# Side-chain replacements in a minibinder against the bS1c S1 motif domain

The target was the S1 motif domain of small ribosomal subunit protein bS1c from Porphyra purpurea.

Target sequence: GDIVAGTIFSFELNGVLVDIGTPVSAYLPIQEVSSNQELNNFNSLNINDTREFFLLDYNVESRQLILSIR

Starting binder sequence: ELARLLREVAKDPDYRRVARVIRRRYRRFRARPITDPAALTRLINDFARFQFNTNFASSYTDDPVQRRLARRLVRVLARTLRRYRRVLRRLRQ

Folding the sequences together gives this model.
């Protein structure tokens, strides 16, 4: 899949909101955070972090691009 | 209840540092509520990030006591966040 750069701007209970420089919202679901416990330590994802994400899909119901870092 | 849960979570070395920081910020806010919207937004962001990470960590915990503790903490943080967000809305009016 495609790789996009994005900046984290908000945390929710089950996911992270990401700005990828488009009007379309981008979302990293908690299930798409790495299964590797090293990446999942506290403080691995922070507000204003800019990093690369895999672009998985578009969710029509939520109108969000779905990201992954797995 | 939040302070008690944070003390219990701090017993786990992986969470100790973050739990102490969050507990300190919680106590500070209760003693002197923040009136600067930008500062309160940063506090809300820190608590939301902690809630997210706690929720995520709960799926990897195989100890049922620790899992229940993490889930309880997530719920208590939800109440705390609702209160802080309500305060932020009032400050922006």
């Amino acid at each position: 899949g495609d790789i996009v750069a994005g900046t984290i701007f908000s945390f929710e209970l089950n996911g992270v909101l990401v700005d990828i420089g488009t009007p379309v919202s981008a979302y990293l679901p908690i299930q798409e955070v790495s299964s590797n416990q090293e990446l999942n330590n506290f403080n691995s994802l922070n507000i204003n972090d800019t990093r690369e994400f895999f672009l998985l899909d578009y969710n029509v119901e939520s109108r969000q691009l779905i990201l992954s870092i797995r | 209840e939040l302070a008690r849960l944070l003390r219990e979570v701090a017993k786990d070395p992986d969470y100790r540092r973050v739990a102490r920081v969050i507990r300190r910020r919680y106590r500070r806010f209760r003693a002197r509520p923040i009136t600067d919207p930008a500062a309160l937004t940063r506090l809300i962001n820190d608590f939301a990030r902690f809630q997210f990470n706690t929720n995520f960590a709960s799926s990897y915990t195989d100890d049922p006591v620790q899992r229940r503790l993490a889930r309880r903490l997530v719920r208590v943080l939800a109440r705390t966040l609702r209160r802080y967000r309500r305060v932020l809305r009032r400050l922006r009016q």

The 93-residue binder met the target mainly through helix 3. The site combined hydrophobic target residues from strands (Phe11, Val16), helical structure (Ile30, Val33) and loops (Leu13, Phe42, Ile47) with polar loop residues such as Asn14 and Asn46. The structures and binding outcomes here are all predictions, with no measurements behind them. Each candidate was compared with its parent, the best design up to that point.

## Candidate 1: Tyr15Leu and Gln51Met

After Tyr15Leu and Gln51Met, the modelled interface was about as stable as before, so the starting design remained the parent. Neither residue at position 15, in helix 2, made steady contact with the target. In helix 3, methionine lay against target Leu13 as glutamine had, suggesting that either flexible chain could serve.

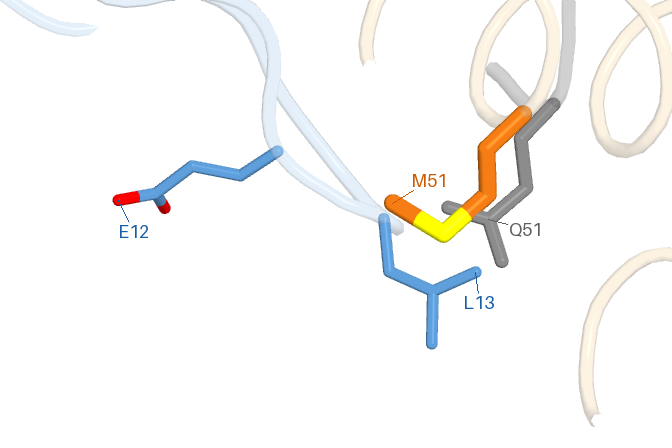
Gln51Met is shown near target Glu12 and Leu13, with the old side chain gray, the new one orange and target residues blue. The close-ups each come from a single predicted structure, whose polar contacts are dashed; only those that persist from model to model count as bonds in the text.

## Candidate 2: Arg49Val and Thr54Trp

With Arg49Val and Thr54Trp, both in helix 3, the binder was predicted to bind more weakly than the parent. Arg49 had touched target Phe11 and hydrogen-bonded to Asn43 and Asn46, while Thr54 had no consistent partner. The variant could not be placed reliably. Valine cannot make arginine's side-chain hydrogen bonds, though the tryptophan may also have contributed.

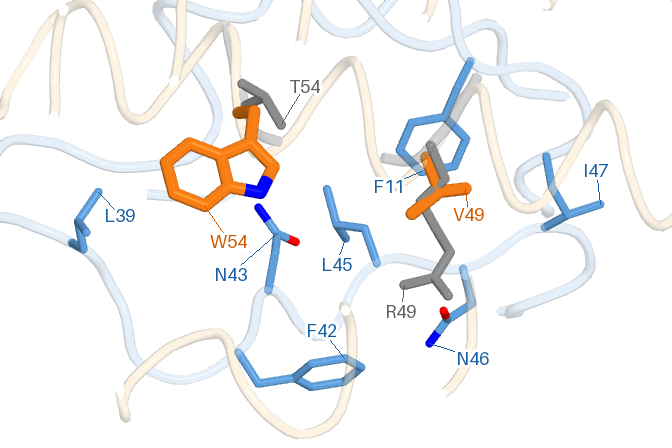
Arg49Val and Thr54Trp are shown with target Phe11, Asn43 and Asn46.

## Candidate 3: Arg49Tyr

The predicted effect of Arg49Tyr on binding was a large reduction. No dependable bound structure emerged, but this replacement isolated position 49. A rigid ring probably could not follow arginine's path along target Phe11 to the asparagines.

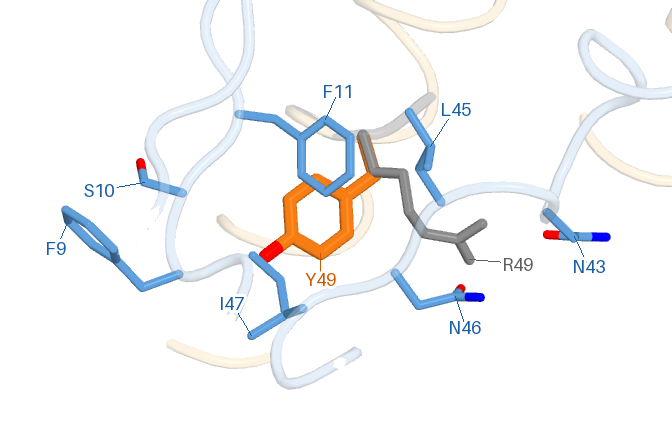
Arg49Tyr, laid onto the parent's pose, is shown with target Phe11, Asn43 and Asn46.

## Candidate 4: Asn45Met and Phe52Trp

After Asn45Met and Phe52Trp, the binder was expected to show a large loss in affinity. In the parent's helix 3, Asn45 touched target Ile47, and Phe52 nestled among target Phe11, Asn14, Gly15, Val16 and Ile30. Tryptophan may have been too big for that pocket, but the variant's placement was uncertain and neither replacement was tested alone.

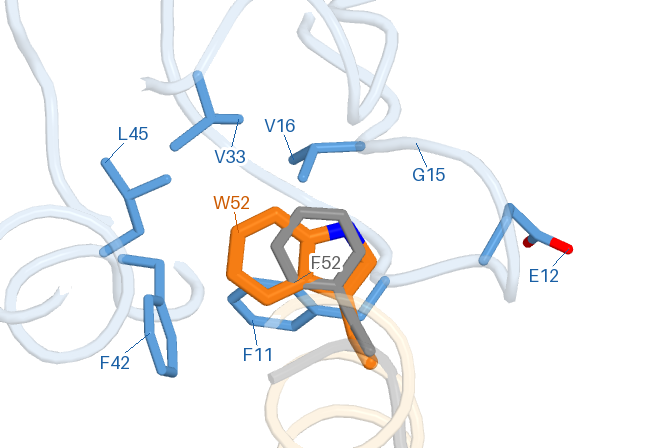
Phe52Trp is shown among target Phe11, Gly15, Val16 and Val33.

## Candidate 5: Arg49Tyr and Phe52Leu

The interface after Arg49Tyr and Phe52Leu was predicted to be far less stable, and no clear binding mode emerged. The pair removed both arginine's polar tip and the ring in the pocket. Arg49Tyr had fared very poorly alone, so this said little about leucine.

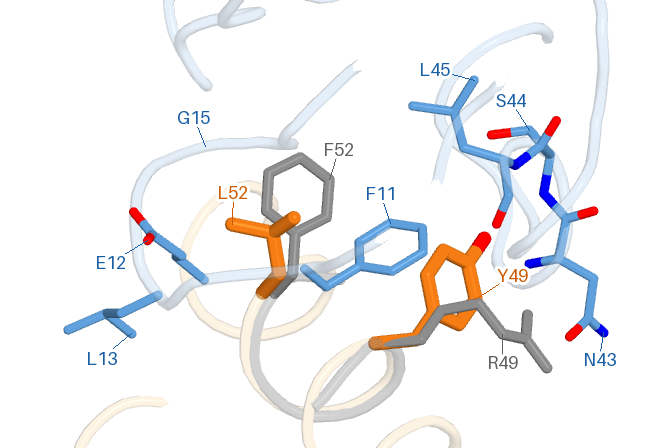
Phe52Leu and Arg49Tyr, superimposed on the parent's pose, are shown with target Phe11, Gly15 and Asn43.

## Candidate 6: Arg49Trp

With Arg49Trp, computed binding was far weaker than the parent's. The new contacts could not be established. Alongside the tyrosine result, this suggested that the space by target Phe11 and Asn46 suited a slender, polar-tipped chain better than an aromatic ring.

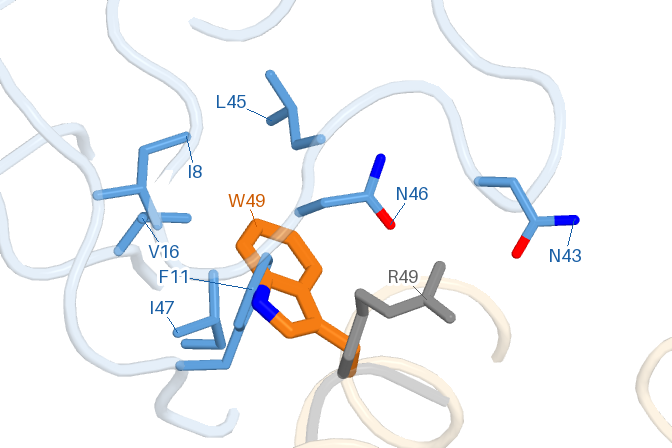
Arg49Trp, laid onto the parent's pose, is shown near target Phe11, Asn43 and Asn46.

## Candidate 7: Tyr15Phe

The predicted effect of Tyr15Phe was about neutral, and the parent stayed. Unlike the tyrosine, phenylalanine settled against target Phe42, while binder Ala48 lost its contact with target Phe11. The two changes may have offset each other.

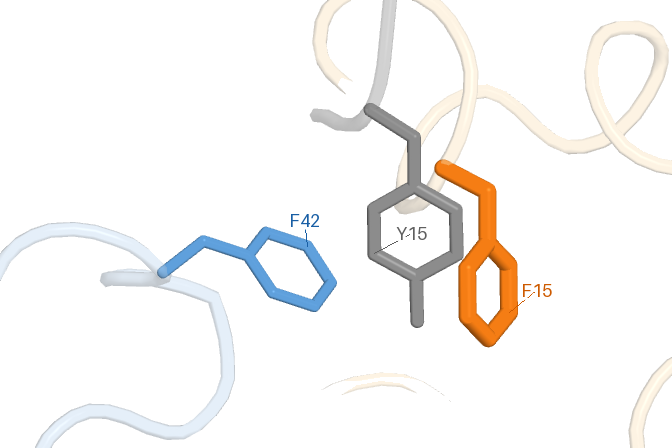
Tyr15Phe is shown beside target Phe42.

## Candidate 8: Ala48Arg

After Ala48Arg, the expected affinity fell far below the parent's. Alanine's methyl group, in helix 3, had rested against target Phe11. A long, charged chain plausibly did not fit so close to that ring, although there was no trustworthy bound structure to check.

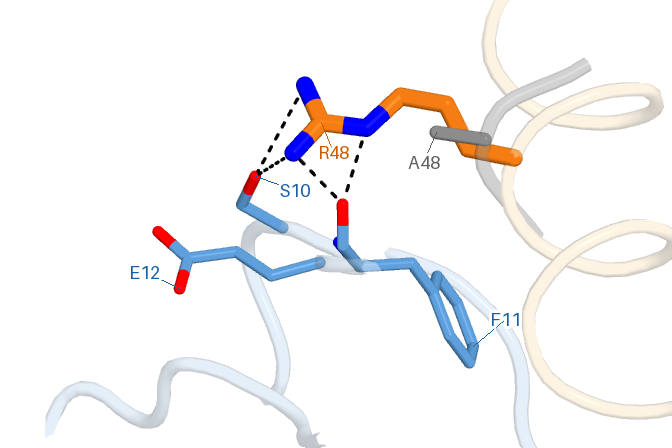
Ala48Arg is shown with target Ser10, Phe11 and Glu12.

## Candidate 9: Asn45Ile and Asn55Phe

After Asn45Ile and Asn55Phe, the modelled interface was much less stable, with no settled geometry. Asn45 had touched target Ile47. Asn55, also in helix 3, had lain against target Leu13 and Ile30 while hydrogen-bonding to the Leu13 backbone and Asn14. Phenylalanine cannot supply those bonds, a likely cost, but isoleucine's share remained unknown.

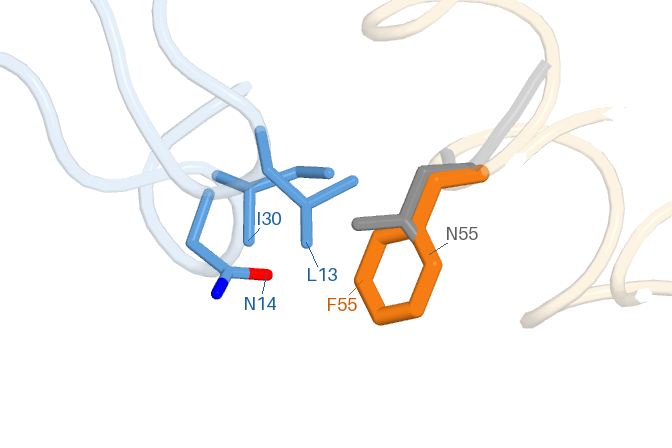
Asn55Phe, overlaid on the parent's pose, is shown with target Leu13, Asn14 and Ile30.

## Candidate 10: Val18Pro and Tyr60Val

With Val18Pro and Tyr60Val, the binder was predicted to bind more strongly, and it became the new parent. In helix 2, Pro18 kept valine's contact with target Phe42. In helix 3, Tyr60 had touched target Ser35, whereas Val60 found no steady partner. These contacts did not explain the gain, and proline usually carries a cost within a helix.

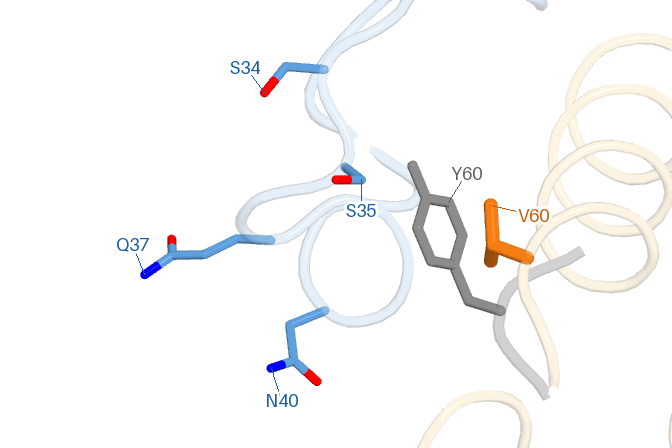
Tyr60Val is shown near target Ser34, Ser35, Gln37 and Asn40.

## Candidate 11: Arg49Lys and Ser59Leu

The computed effect of Arg49Lys and Ser59Leu on binding was an improvement, and both were carried forward. Lys49 retained the contact with target Phe11 and hydrogen bonding to Asn46, but gave up the bonds that arginine made in this parent to Asn43 and the Leu45 backbone. Farther along helix 3, Leu59 reached target Ile30, where serine had made no lasting contact.

Lysine probably preserved enough of arginine's role while leucine added hydrophobic packing, but their contributions were not separated.

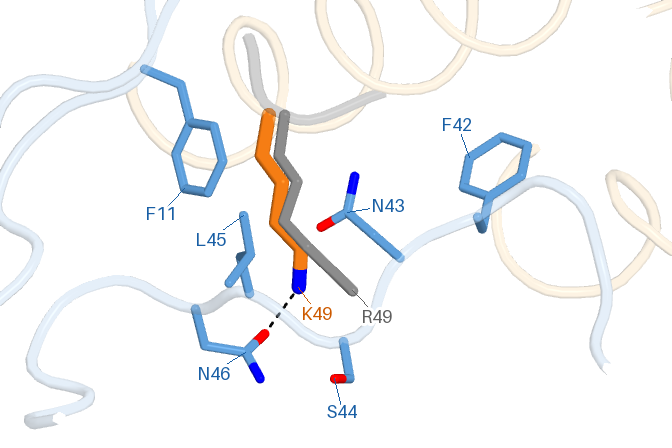
Arg49Lys is shown with target Phe11, Asn43, Leu45 and Asn46.

## Candidate 12: Gln51Tyr

After Gln51Tyr, the binder was expected to suffer a large loss in affinity. Tyrosine kept the contact with target Leu13 and also reached Glu12, so a wider footprint did not help. Since methionine had appeared tolerable here, the bulky ring may have crowded Glu12 or hindered the hydration of its charge.

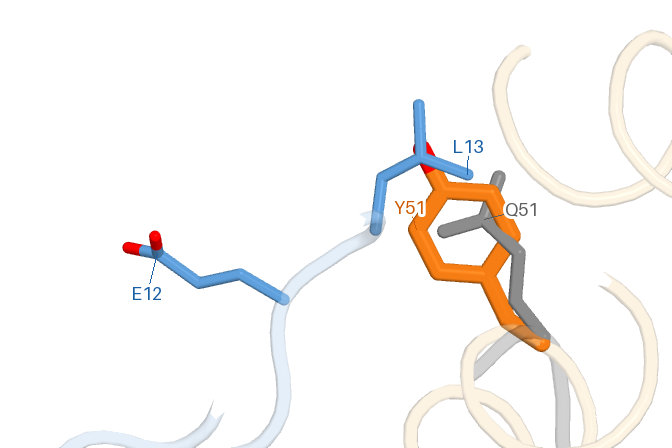
Gln51Tyr is shown beside target Glu12 and Leu13.

## Candidate 13: Phe52Leu

The interface after Phe52Leu alone was predicted to be less stable. Leucine still touched target Gly15 and Ile30, but traded Phe11 and Val16 for Asn14 and Phe42. Binder Lys49 gained packing and hydrogen bonding with target Asn43, while binder Tyr15, Pro18 and Phe50, all against target Phe42 in this parent, lost that contact. The smaller side chain probably filled the pocket less well and disturbed the surrounding packing.

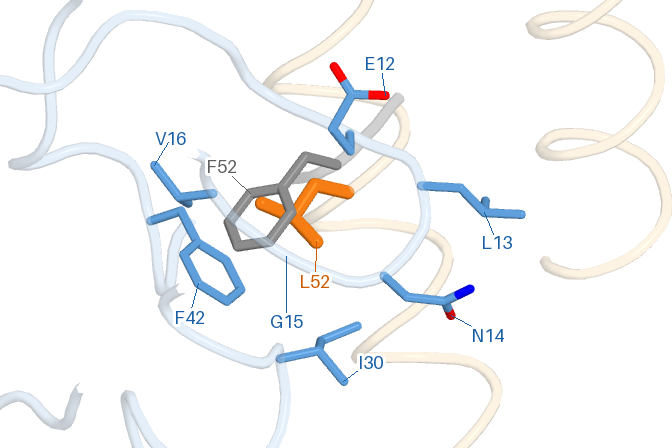
Phe52Leu is shown among target Asn14, Gly15, Val16, Ile30 and Phe42.

## Candidate 14: Phe56Ala

With Phe56Ala, the binder was predicted to bind far more strongly, and it became the parent. Phe56, in helix 3, had leaned on target Ile30, Val33 and Ser35. Alanine kept Ile30, touched Ser34 and hydrogen-bonded through its own backbone to target Asn40. Binder Leu59 and Val60 also came into contact with target Ser34.

The ring had probably acted as a spacer, and trimming it let this stretch of helix sit closer. A large hydrophobic residue can touch the target and still be in the way.

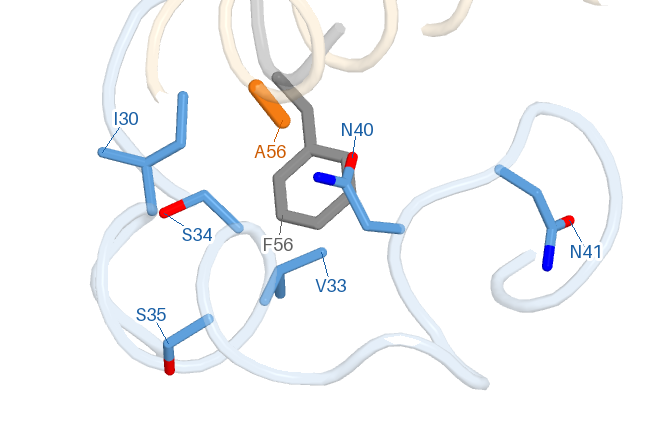
Phe56Ala is shown with target Ile30, Val33, Ser34, Ser35 and Asn40.

## Candidate 15: Asn53Tyr

Judged against the new parent, Asn53Tyr reduced predicted binding. Asn53, in helix 3, had touched only target Phe42. Tyrosine kept that contact, reached target Asn40 and Asn41, and hydrogen-bonded to Ser44 and the Leu45 backbone. The added contacts did not explain the loss, though accommodating a larger residue may have strained the loop.

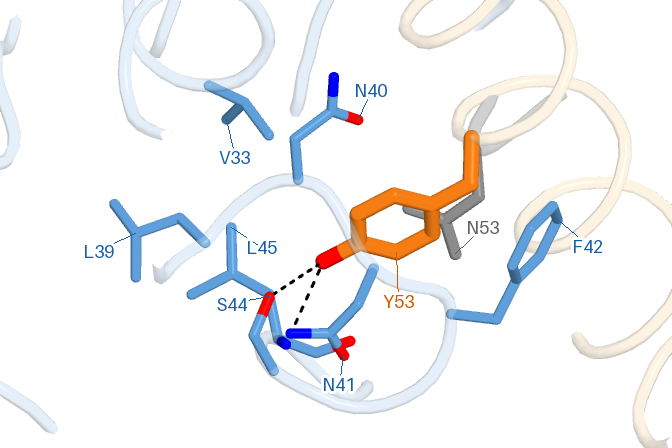
Asn53Tyr is shown with target Asn40, Asn41, Phe42, Ser44 and Leu45.

## Candidate 16: Asn53Gln and Arg83Tyr

After Asn53Gln and Arg83Tyr, the binder was expected to lose affinity. Gln53 touched target Asn43 instead of Phe42, and position 83, in helix 4, had no steady contact before or after. The binder shifted: its Asp14 and Tyr15 met target Leu39, and target Phe42 left binder Tyr15, Pro18 and Phe50 for Phe52. Given its location, glutamine was the likelier cause, though it was not isolated.

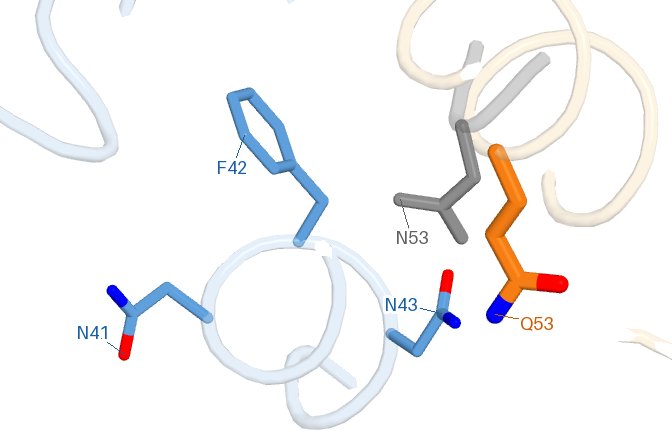
Asn53Gln is shown near target Asn41, Phe42 and Asn43.

## Candidate 17: Phe50Asn

The modelled interface after Phe50Asn was far less stable. Phe50, in helix 3, had rested on target Phe42, whereas asparagine did not engage the target consistently. Binder Ala56 also lost touch with target Ser34. A small polar amide probably could not replace the hydrophobic cover that one ring gave the other.

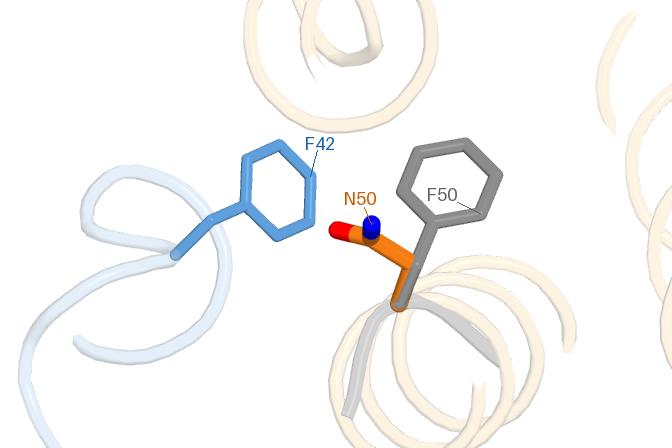
Phe50Asn is shown beside target Phe42.

## Candidate 18: Ala56Trp

With Ala56Trp, computed binding was much weaker than the parent's. Tryptophan touched target Ile30 and Val33, as phenylalanine once had. The backbone hydrogen bond to target Asn40 disappeared, and binder positions 56, 59 and 60 all lost target Ser34. This supported the inference that bulk here held the helix away.

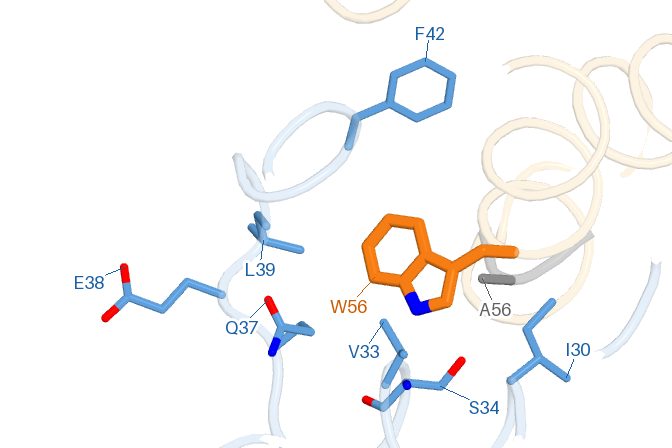
Ala56Trp is shown with target Ile30, Val33 and Ser34.

## The best design and what this target wants

Candidate 14 was the best overall, with far better predicted binding than the start and a confidently modelled interface. It carried Val18Pro, Arg49Lys, Phe56Ala, Ser59Leu and Tyr60Val.

Final binder sequence: ELARLLREVAKDPDYRRPARVIRRRYRRFRARPITDPAALTRLINDFAKFQFNTNAASLVTDDPVQRRLARRLVRVLARTLRRYRRVLRRLRQ

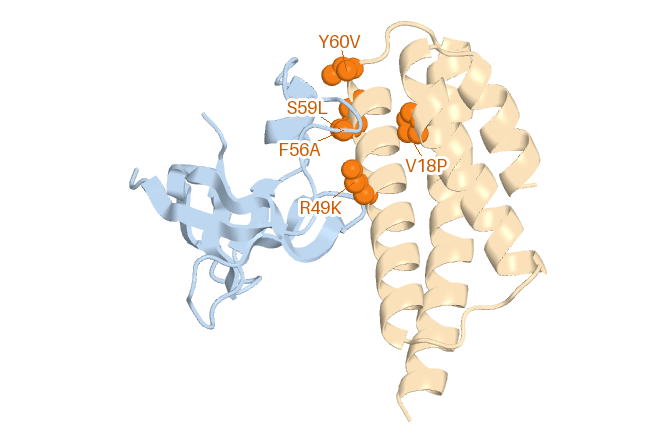
The whole final complex is shown with the target pale blue, the binder pale orange and the side chains that differ from the start as orange spheres.

The predictions favored an interface carried by binder helix 3, with phenylalanine at 50 and 52. Phe52 occupied the pocket formed by target Phe11, Gly15, Val16, Ile30 and Val33, while Phe50 joined binder Tyr15, Pro18 and Asn53 around target Phe42. They also favored alanine at 48, against target Phe11, and at 56, beside target Ile30 and Ser34.

Position 49 appeared to need a long, flexible hydrogen-bond donor, lysine or arginine, to reach target Asn46. The evidence for Asn55, bonded to target Leu13 and Asn14, came only from paired replacements, as did that for Pro18, Asn45 and the aliphatic Leu59 and Val60.

The predictions disfavored aromatic rings at 49, 51, 53 and 56, arginine at 48, asparagine at 50 and leucine at 52. Overall, they favored side chains sized to let the helix lie close over larger ones that simply touched more of the target.